User: The target is a metal transporter from Bacteroidales.

Target sequence: MKSILIVEDDITFGMMLKTWLSKKGFQVSSVSTIARAQKYIEVQTVDLILSDLRLPDQEGIDLLKWMNKEQIAIPLIIMTGYADIQSAVQAIKLGAGDI

Starting nanobody, numbered sequentially along the chain: QVQLQESGGGLVQAGGSLRLSCAASERISDRFAVGWFRQGPGKEREFAAAIILADGSTYYADSVKGRFTISRDNDKNTVYLQMNSLKPDDTAVYYCAAALIFLVRGDKITLFPDYWGQGTQVTVSS

Backbone model:
């Protein structure tokens, strides 16, 4: 069972992604800030992270920098605005395949 | 709509250097990752290098690491690929690409490009 963490502050988009990925057989959790994502990763197994580039507290790139510094090699997909859901799904399939 | 145009390709002797440019038709948003792909004779198109515009971090395929350097200008309209210590195996059409979605794992990146350039030929003679 592969676990996906969504880091997205848009509640509607986050719920759409969570619902869609859960139907595909993933265990999905979502958080709205980089700080909450960091706490989650420290105590939960995560196989793939989907993060928006811009978040209320920090940027998705800052999560990447933190993960590199902590030597956490979880695949991270950055979803910059305007990316459509089909492109995100394609990236998730590849990222999950790399787990 | 972003239009990408590569330039700087040509014929060079092994051990030589070339600098490729990827000019965008308008300012490239920091939301993009920009990369270079290449397709050699009889080969599949492969990733060479990328830069995440938001923070300037760079990624390289193992086959070019240490020889190629990706960079951008301050106005973010142009991305460069400096290619040093060129080998005949570097012979390929080089494509610039820009992506709004990208996957990072450790020191590796995968782009899902939204825009592609036309390509520029690099030929490295022995």
């Amino acid at each position: 069972m592969k676990s996906i963490l969504i880091v997205e502050d848009d509640i509607t988009f986050g719920m759409m992604l969570k619902t869609w990925l859960s139907k595909k057989g993933f265990q999905v959790s979502s958080v709205s800030t980089i700080a909450r994502a960091q706490k989650y990763i420290e105590v939960q197994t995560v196989d793939l992270i989907l993060s928006d580039l811009r978040l209320p507290d920090q940027e998705g790139i800052d999560l990447l920098k933190w993960m590199n510094k902590e030597q956490i090699a979880i695949p991270l997909i950055i979803m910059t605005g305007y990316a459509d859901i089909q492109s995100a799904v394609q990236a998730i399939k590849l990222g999950a395949g790399d787990i | 709509q972003v239009q990408l145009q590569e330039s700087g390709g040509g014929l060079v002797q092994a051990g030589g250097s070339l600098r490729l440019s990827c000019a965008a038709s308008e300012r490239i948003s920091d939301r993009f990752a920009v990369g270079w792909f290449r397709q050699g004779p009889g080969k599949e198109r492969e990733f060479a290098a990328a830069i995440i515009l938001a923070d300037g971090s760079t990624y390289y395929a193992d086959s070019v690491k240490g020889r190629f350097t990706i960079s951008r200008d301050n106005d973010k309209n142009t991305v460069y690929l400096q290619m040093n210590s060129l080998k005949p195996d570097d012979t390929a059409v080089y494509y610039c690409a820009a992506a709004l979605i990208f996957l990072v794992r450790g020191d590796k990146i995968t782009l899902f490009p939204d825009y592609w350039g036309q390509g520029t030929q690099v030929t490295v003679s022995s």

Advisor: Every structure and outcome here comes from computational prediction, with nothing measured in an experiment.

User: What does I101W do in the binder's CDR3?

Advisor: I101 rests against target I77, S87, A88 and A91. The mutant is expected to bind about as well as the start, so isoleucine stays. Tryptophan meets target I77, M79, A83 and A88, apparently trading one hydrophobic footprint for a comparable one.

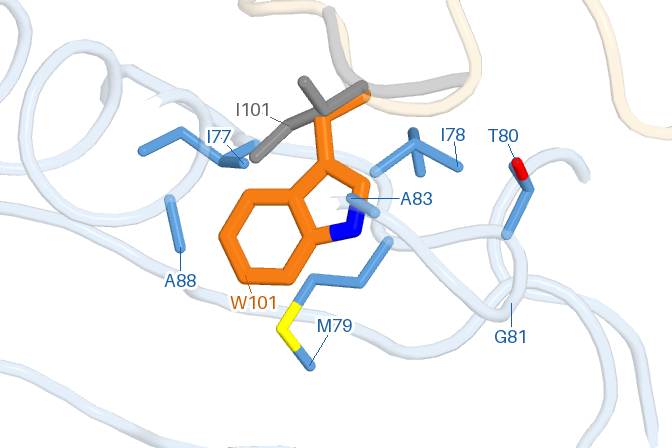
I101W near target I77, M79 and A88, with the old side chain gray, the new one orange and target residues blue. Throughout, dashed lines are the polar contacts of just the one model drawn; the description keeps to bonds found in a majority of the models.

User: And I101L/F112I?

Advisor: Alongside I101, this changes CDR3's F112, which touches target A91 and L94. A far weaker binder is expected, and both substitutions are dropped. The complex cannot be modelled reliably, so contacts offer no explanation.

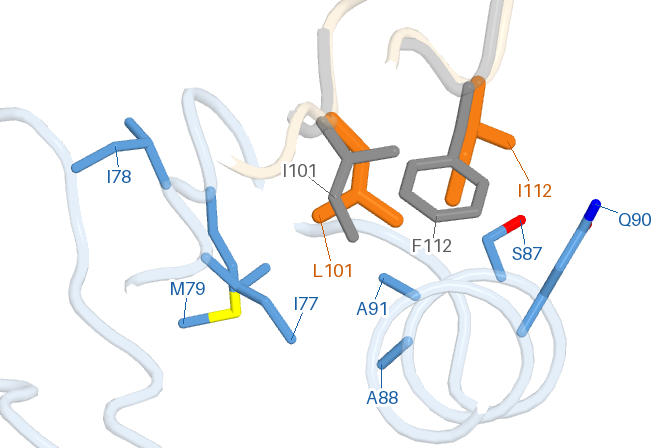
I101L/F112I near target I77, S87 and A91.

User: How about L103T/V104Y?

Advisor: Binder L103 lies against target P75, L76, I77 and G95, while V104 touches target L64 and pairs its backbone with L76. This mutant is expected to be a much weaker binder and is discarded. Its placement is uncertain; lost hydrophobic surface or crowding by tyrosine could be responsible.

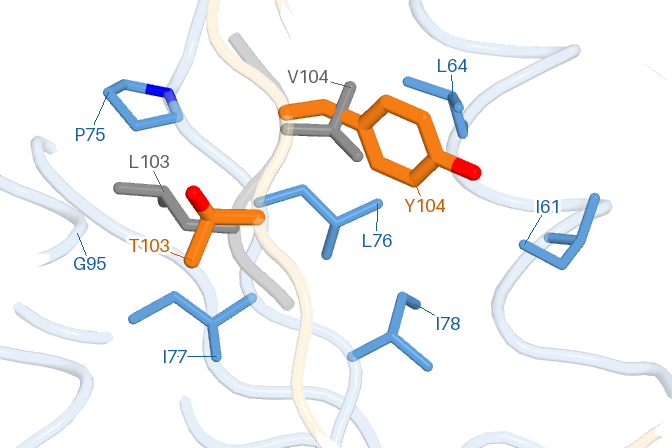
L103T/V104Y near target L64, P75 and L76.

User: What happens with G56D/R105M?

Advisor: G56 in CDR2 has no consistent target contact, and R105 in CDR3 touches target P75. The pair is expected to make a stronger binder and becomes the best design so far. D56 makes no consistent contact either, M105 keeps target P75, and binder I101 gains target A83. Methionine may suit the nonpolar proline better, but neither substitution can be credited alone.

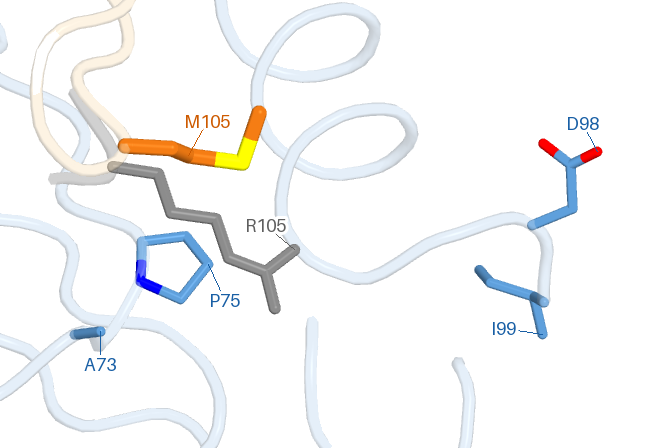
R105M near target A73 and P75.

User: What about I101T on that background?

Advisor: Here I101 contacts target M79, A83, S87 and A88. A stronger binder is expected, so T101 is carried forward. Threonine leans only on target S87. A compact, partly polar side chain may suit that serine's surroundings, though tryptophan's neutral result suggests size alone is not decisive.

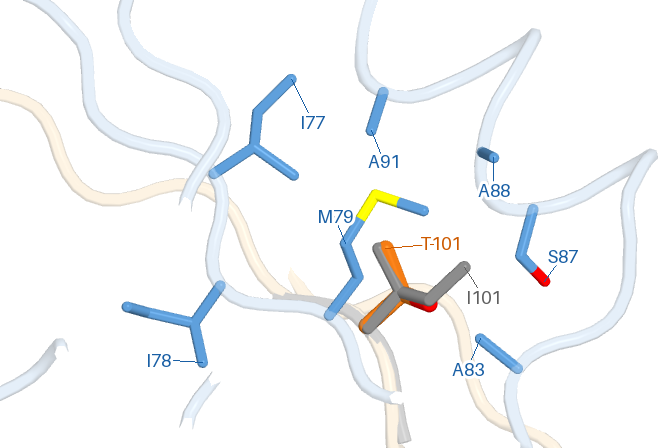
I101T near target M79, A83 and S87.

User: And V104L?

Advisor: V104 touches target L64 and shares a backbone hydrogen bond with target L76. The mutant is expected to be a stronger binder and is now the best design so far. Leucine preserves both interactions and also nestles against L76, probably filling this hydrophobic patch better with its longer reach.

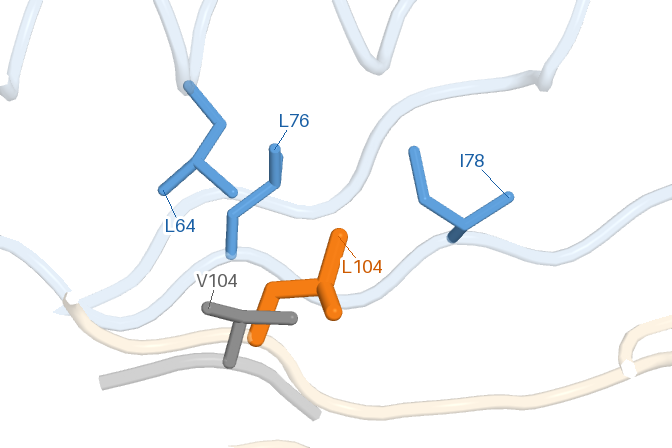
V104L near target L64, L76 and I78.

User: What does F112H do?

Advisor: F112 now lies along a target helix at S87, Q90 and A91. Histidine is expected to give a weaker binder, so phenylalanine stays. H112 touches target L94 instead, while binder L103 and T110 lose that residue. The smaller, more polar ring probably covers the helix less well.

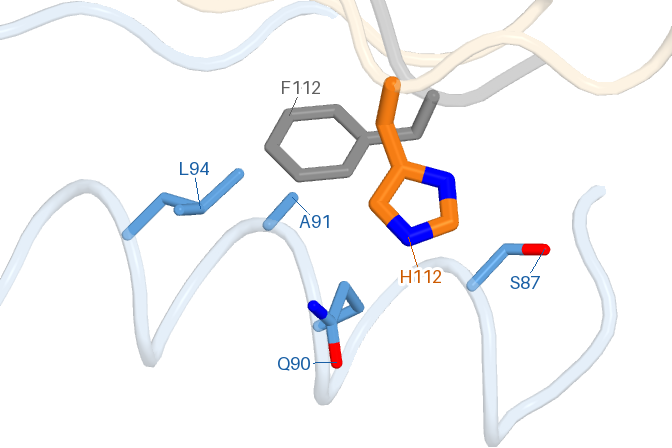
F112H near target S87, Q90, A91 and L94.

User: How does M105Q fare?

Advisor: M105 sits against target P75. Predicted binding is essentially unchanged, and methionine remains. Glutamine touches the same proline, suggesting that this contact tolerates a polar side chain.

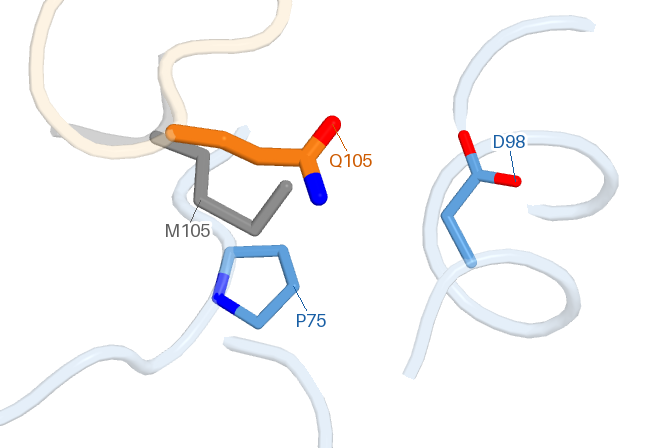
M105Q near target P75 and D98.

User: What about L100W in CDR3?

Advisor: L100 contacts target Y82 and A83. The mutant is expected to be a far weaker binder and is set aside. Tryptophan keeps both and adds contact and a backbone hydrogen bond with target T80, while binder F112 loses target S87. The bulky ring may shift the loop at its neighbors' expense.

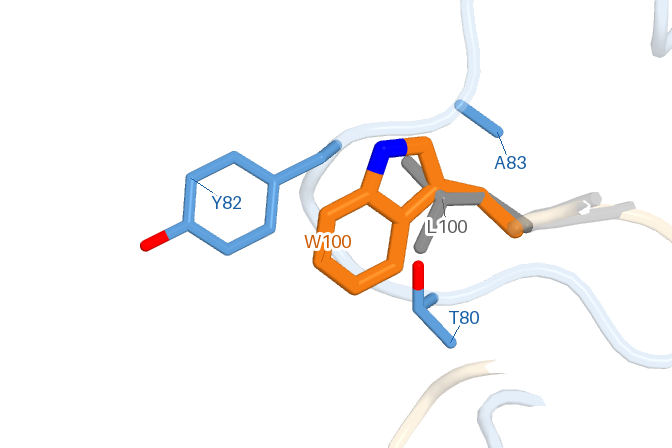
L100W near target T80, Y82 and A83.

User: And L100D?

Advisor: This replaces the same leucine beside target Y82 and A83. A much weaker binder is expected, so leucine stays. D100 forms backbone hydrogen bonds with target T80 but loses both of leucine's contacts, and binder L103 and T110 leave target L94. Those bonds apparently cannot repay the lost nonpolar contact.

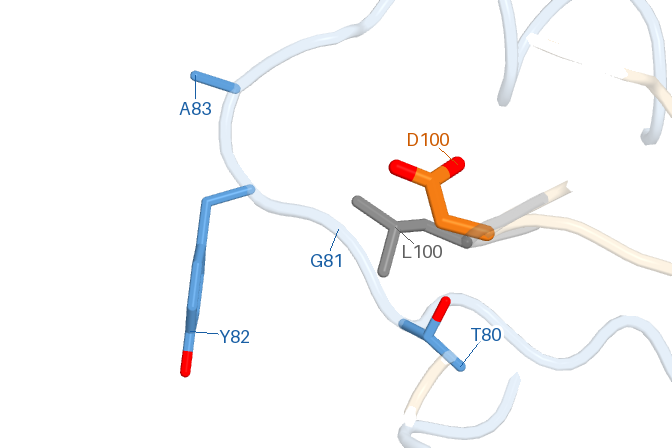
L100D near target T80, Y82 and A83.

User: What comes of L103I/L104I?

Advisor: Binder L103 touches target P75, I77, L94 and G95, and L104 meets target L64 and L76. The pair is expected to make a far weaker binder and is dropped. No dependable arrangement emerges. Branching nearer the backbone may fit poorly at either position or both.

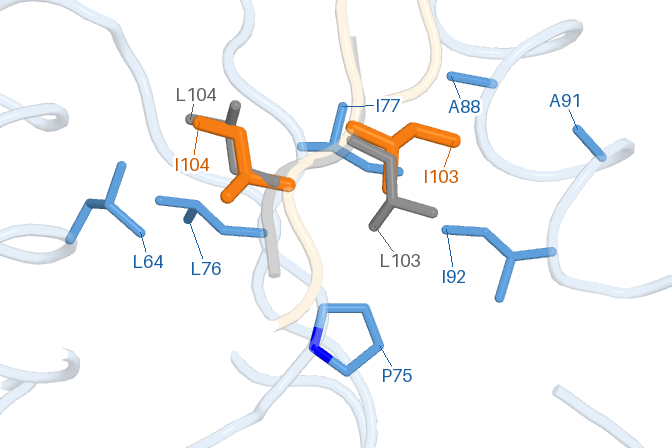
L103I/L104I near target L64, P75, L76 and I77.

User: How about T101S?

Advisor: T101 rests on target S87. With serine, the design is expected to be a weaker binder, so threonine is kept. S101 only grazes target I78 and M79, and binder L103 loses target L94 and G95. Threonine's methyl group probably helps seat the loop.

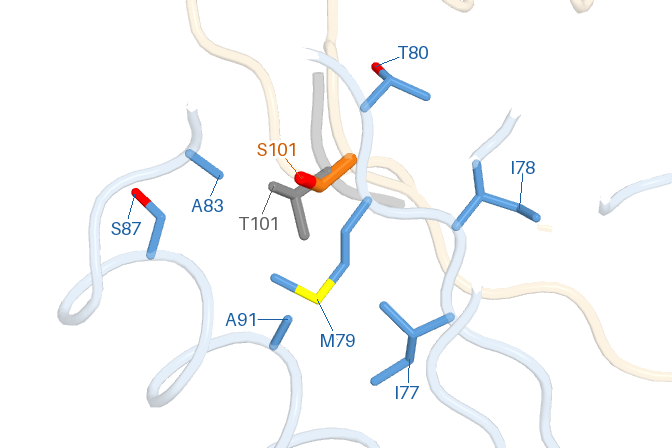
T101S near target I78, M79 and S87.

User: What does L100E do?

Advisor: L100 lies against target Y82 and A83. A weaker binder is expected, and the substitution is left out. Glutamate hydrogen-bonds to target T80 and keeps Y82 but loses A83. Its longer chain may preserve some contact that aspartate cannot, which would fit the smaller penalty.

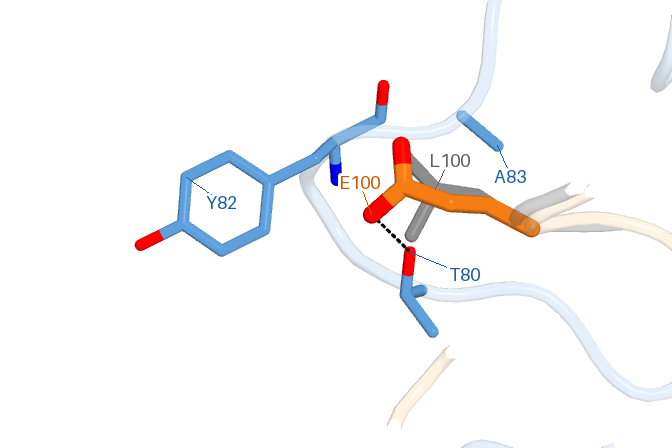
L100E near target T80, Y82 and A83.

User: And T101Y/L104Y?

Advisor: T101 touches target S87, and L104 touches target L64 and L76. This mutant is expected to be a much weaker binder and is not kept. Y101 reaches target M79, A83 and A88, and Y104 adds target I78, but binder I52 and F112 lose target I61 and S87, respectively. The rings may displace the binder, though their effects cannot be separated.

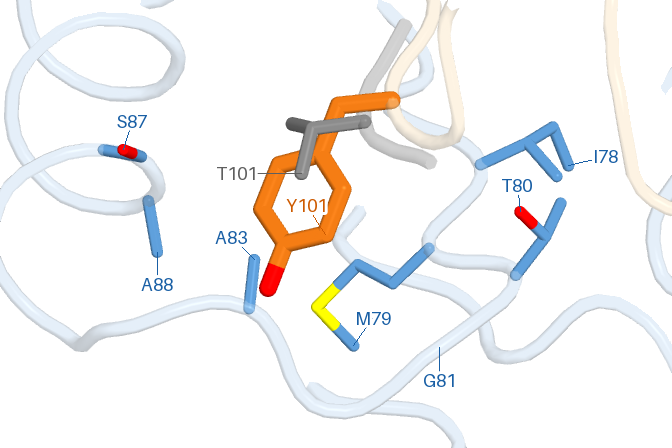
T101Y near target M79, A83 and A88.

User: What about G106T in CDR3?

Advisor: G106 just brushes target N68. The mutant is expected to be an equally good binder, so glycine stays. Threonine only skims target L64 and N68, probably too lightly to matter.

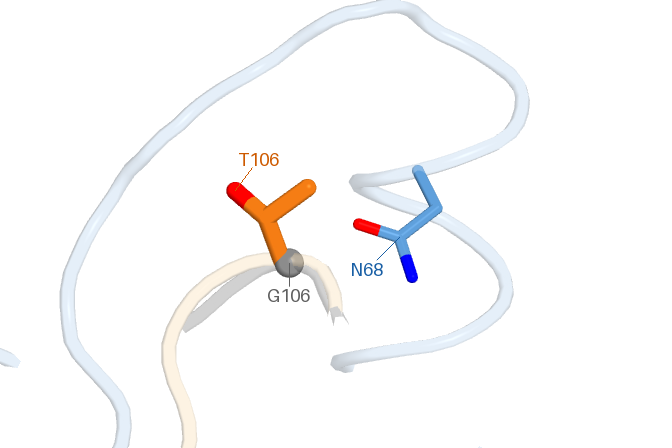
G106T near target N68.

User: How does L104N fare?

Advisor: L104 fits against target L64 and L76. Asparagine is expected to yield a far weaker binder, so leucine remains. N104 retains target L64 and the backbone bond to L76 but no longer nestles against L76. A polar amide probably pays a cost for shedding water between these leucines.

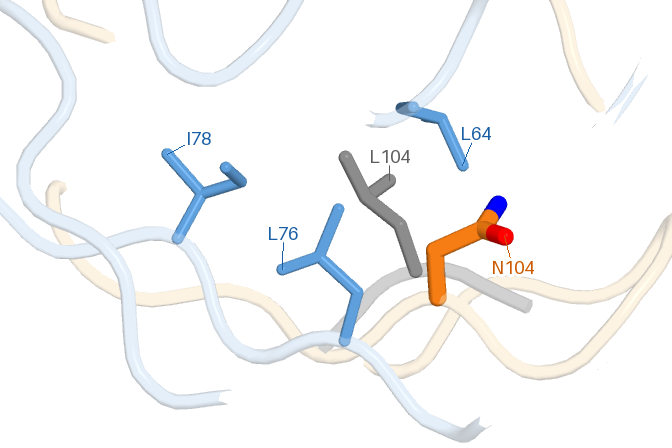
L104N near target L64, L76 and I78.

User: What happens with I52L/G106N?

Advisor: I52 in CDR2 touches target I61, and G106 grazes target N68. Little change in binding is expected, and neither substitution is adopted. L52 keeps target I61, while N106 merely brushes target N68 and A73, so the interface seems largely preserved.

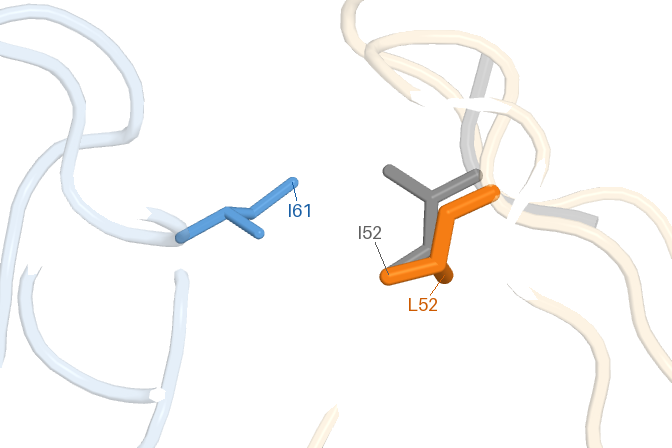
I52L near target I61.

User: And M105W?

Advisor: M105 contacts target P75. The mutant is expected to be neither a stronger nor a weaker binder, so methionine stays. Tryptophan meets the same proline, and its extra surface apparently goes unused.

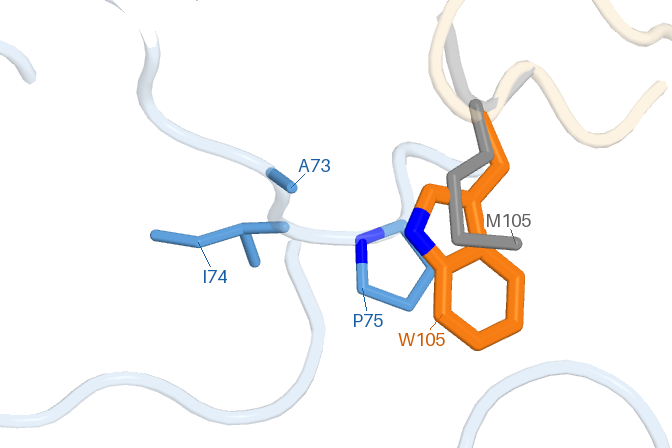
M105W near target A73, I74 and P75.

User: What does D114R do in CDR3?

Advisor: D114 makes glancing contact with target D84 and S87. The mutant is expected to be a stronger binder and becomes the best design so far. Arginine only grazes target D84, while binder M105 gains target A73 and F112 gains target L94. Relief of repulsion between the aspartates is a plausible reason, although R114 forms no salt bridge.

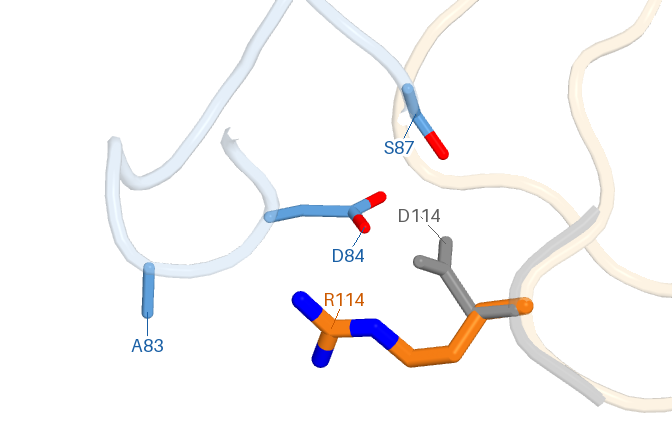
D114R near target D84 and S87.

User: Which design is best overall?

Advisor: It carries G56D/I101T/V104L/R105M/D114R and is expected to be a far stronger binder than the start, with a confidently predicted interface.

Final sequence: QVQLQESGGGLVQAGGSLRLSCAASERISDRFAVGWFRQGPGKEREFAAAIILADDSTYYADSVKGRFTISRDNDKNTVYLQMNSLKPDDTAVYYCAAALTFLLMGDKITLFPRYWGQGTQVTVSS

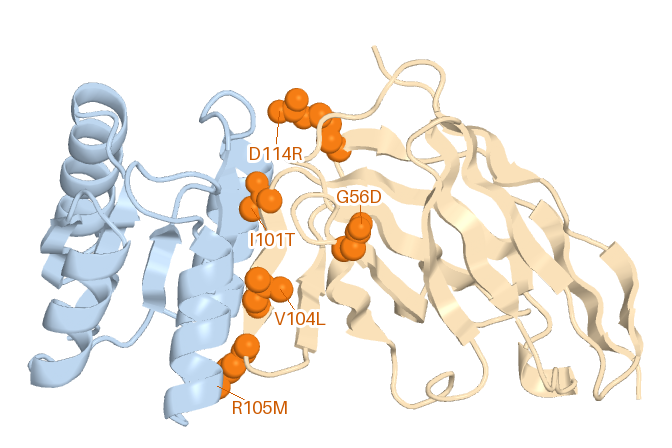
The final complex, with the target pale blue, the binder pale orange and side chains that differ from the start as orange spheres.

User: What does this target want from a binder?

Advisor: The predictions favor a largely hydrophobic CDR3 running along a target strand, with binder F102 and L104 pairing their backbones with target I78 and L76. Binder L103 spans target P75, I77, L94 and G95, while binder T110 and F112 cover the target helix around A91 and L94. From the other loops, binder R31 and A54 touch target L53, binder I52 touches target I61, and binder D30 and D55 form salt bridges with target R54 and K65.

On the binder, they favor leucine at 104, threonine at 101, phenylalanine over histidine at 112, and arginine over aspartate at 114. Leucine is also preferred at 100, although it is not among the final model's main contacts. Positions 105 and 106 appear tolerant.

They disfavor acids or tryptophan at 100, serine at 101 and asparagine at 104. The pairs I101L/F112I, L103T/V104Y, L103I/L104I and T101Y/L104Y also fare badly. Extra hydrogen bonds or bulk do not improve predicted binding when the surrounding hydrophobic fit suffers.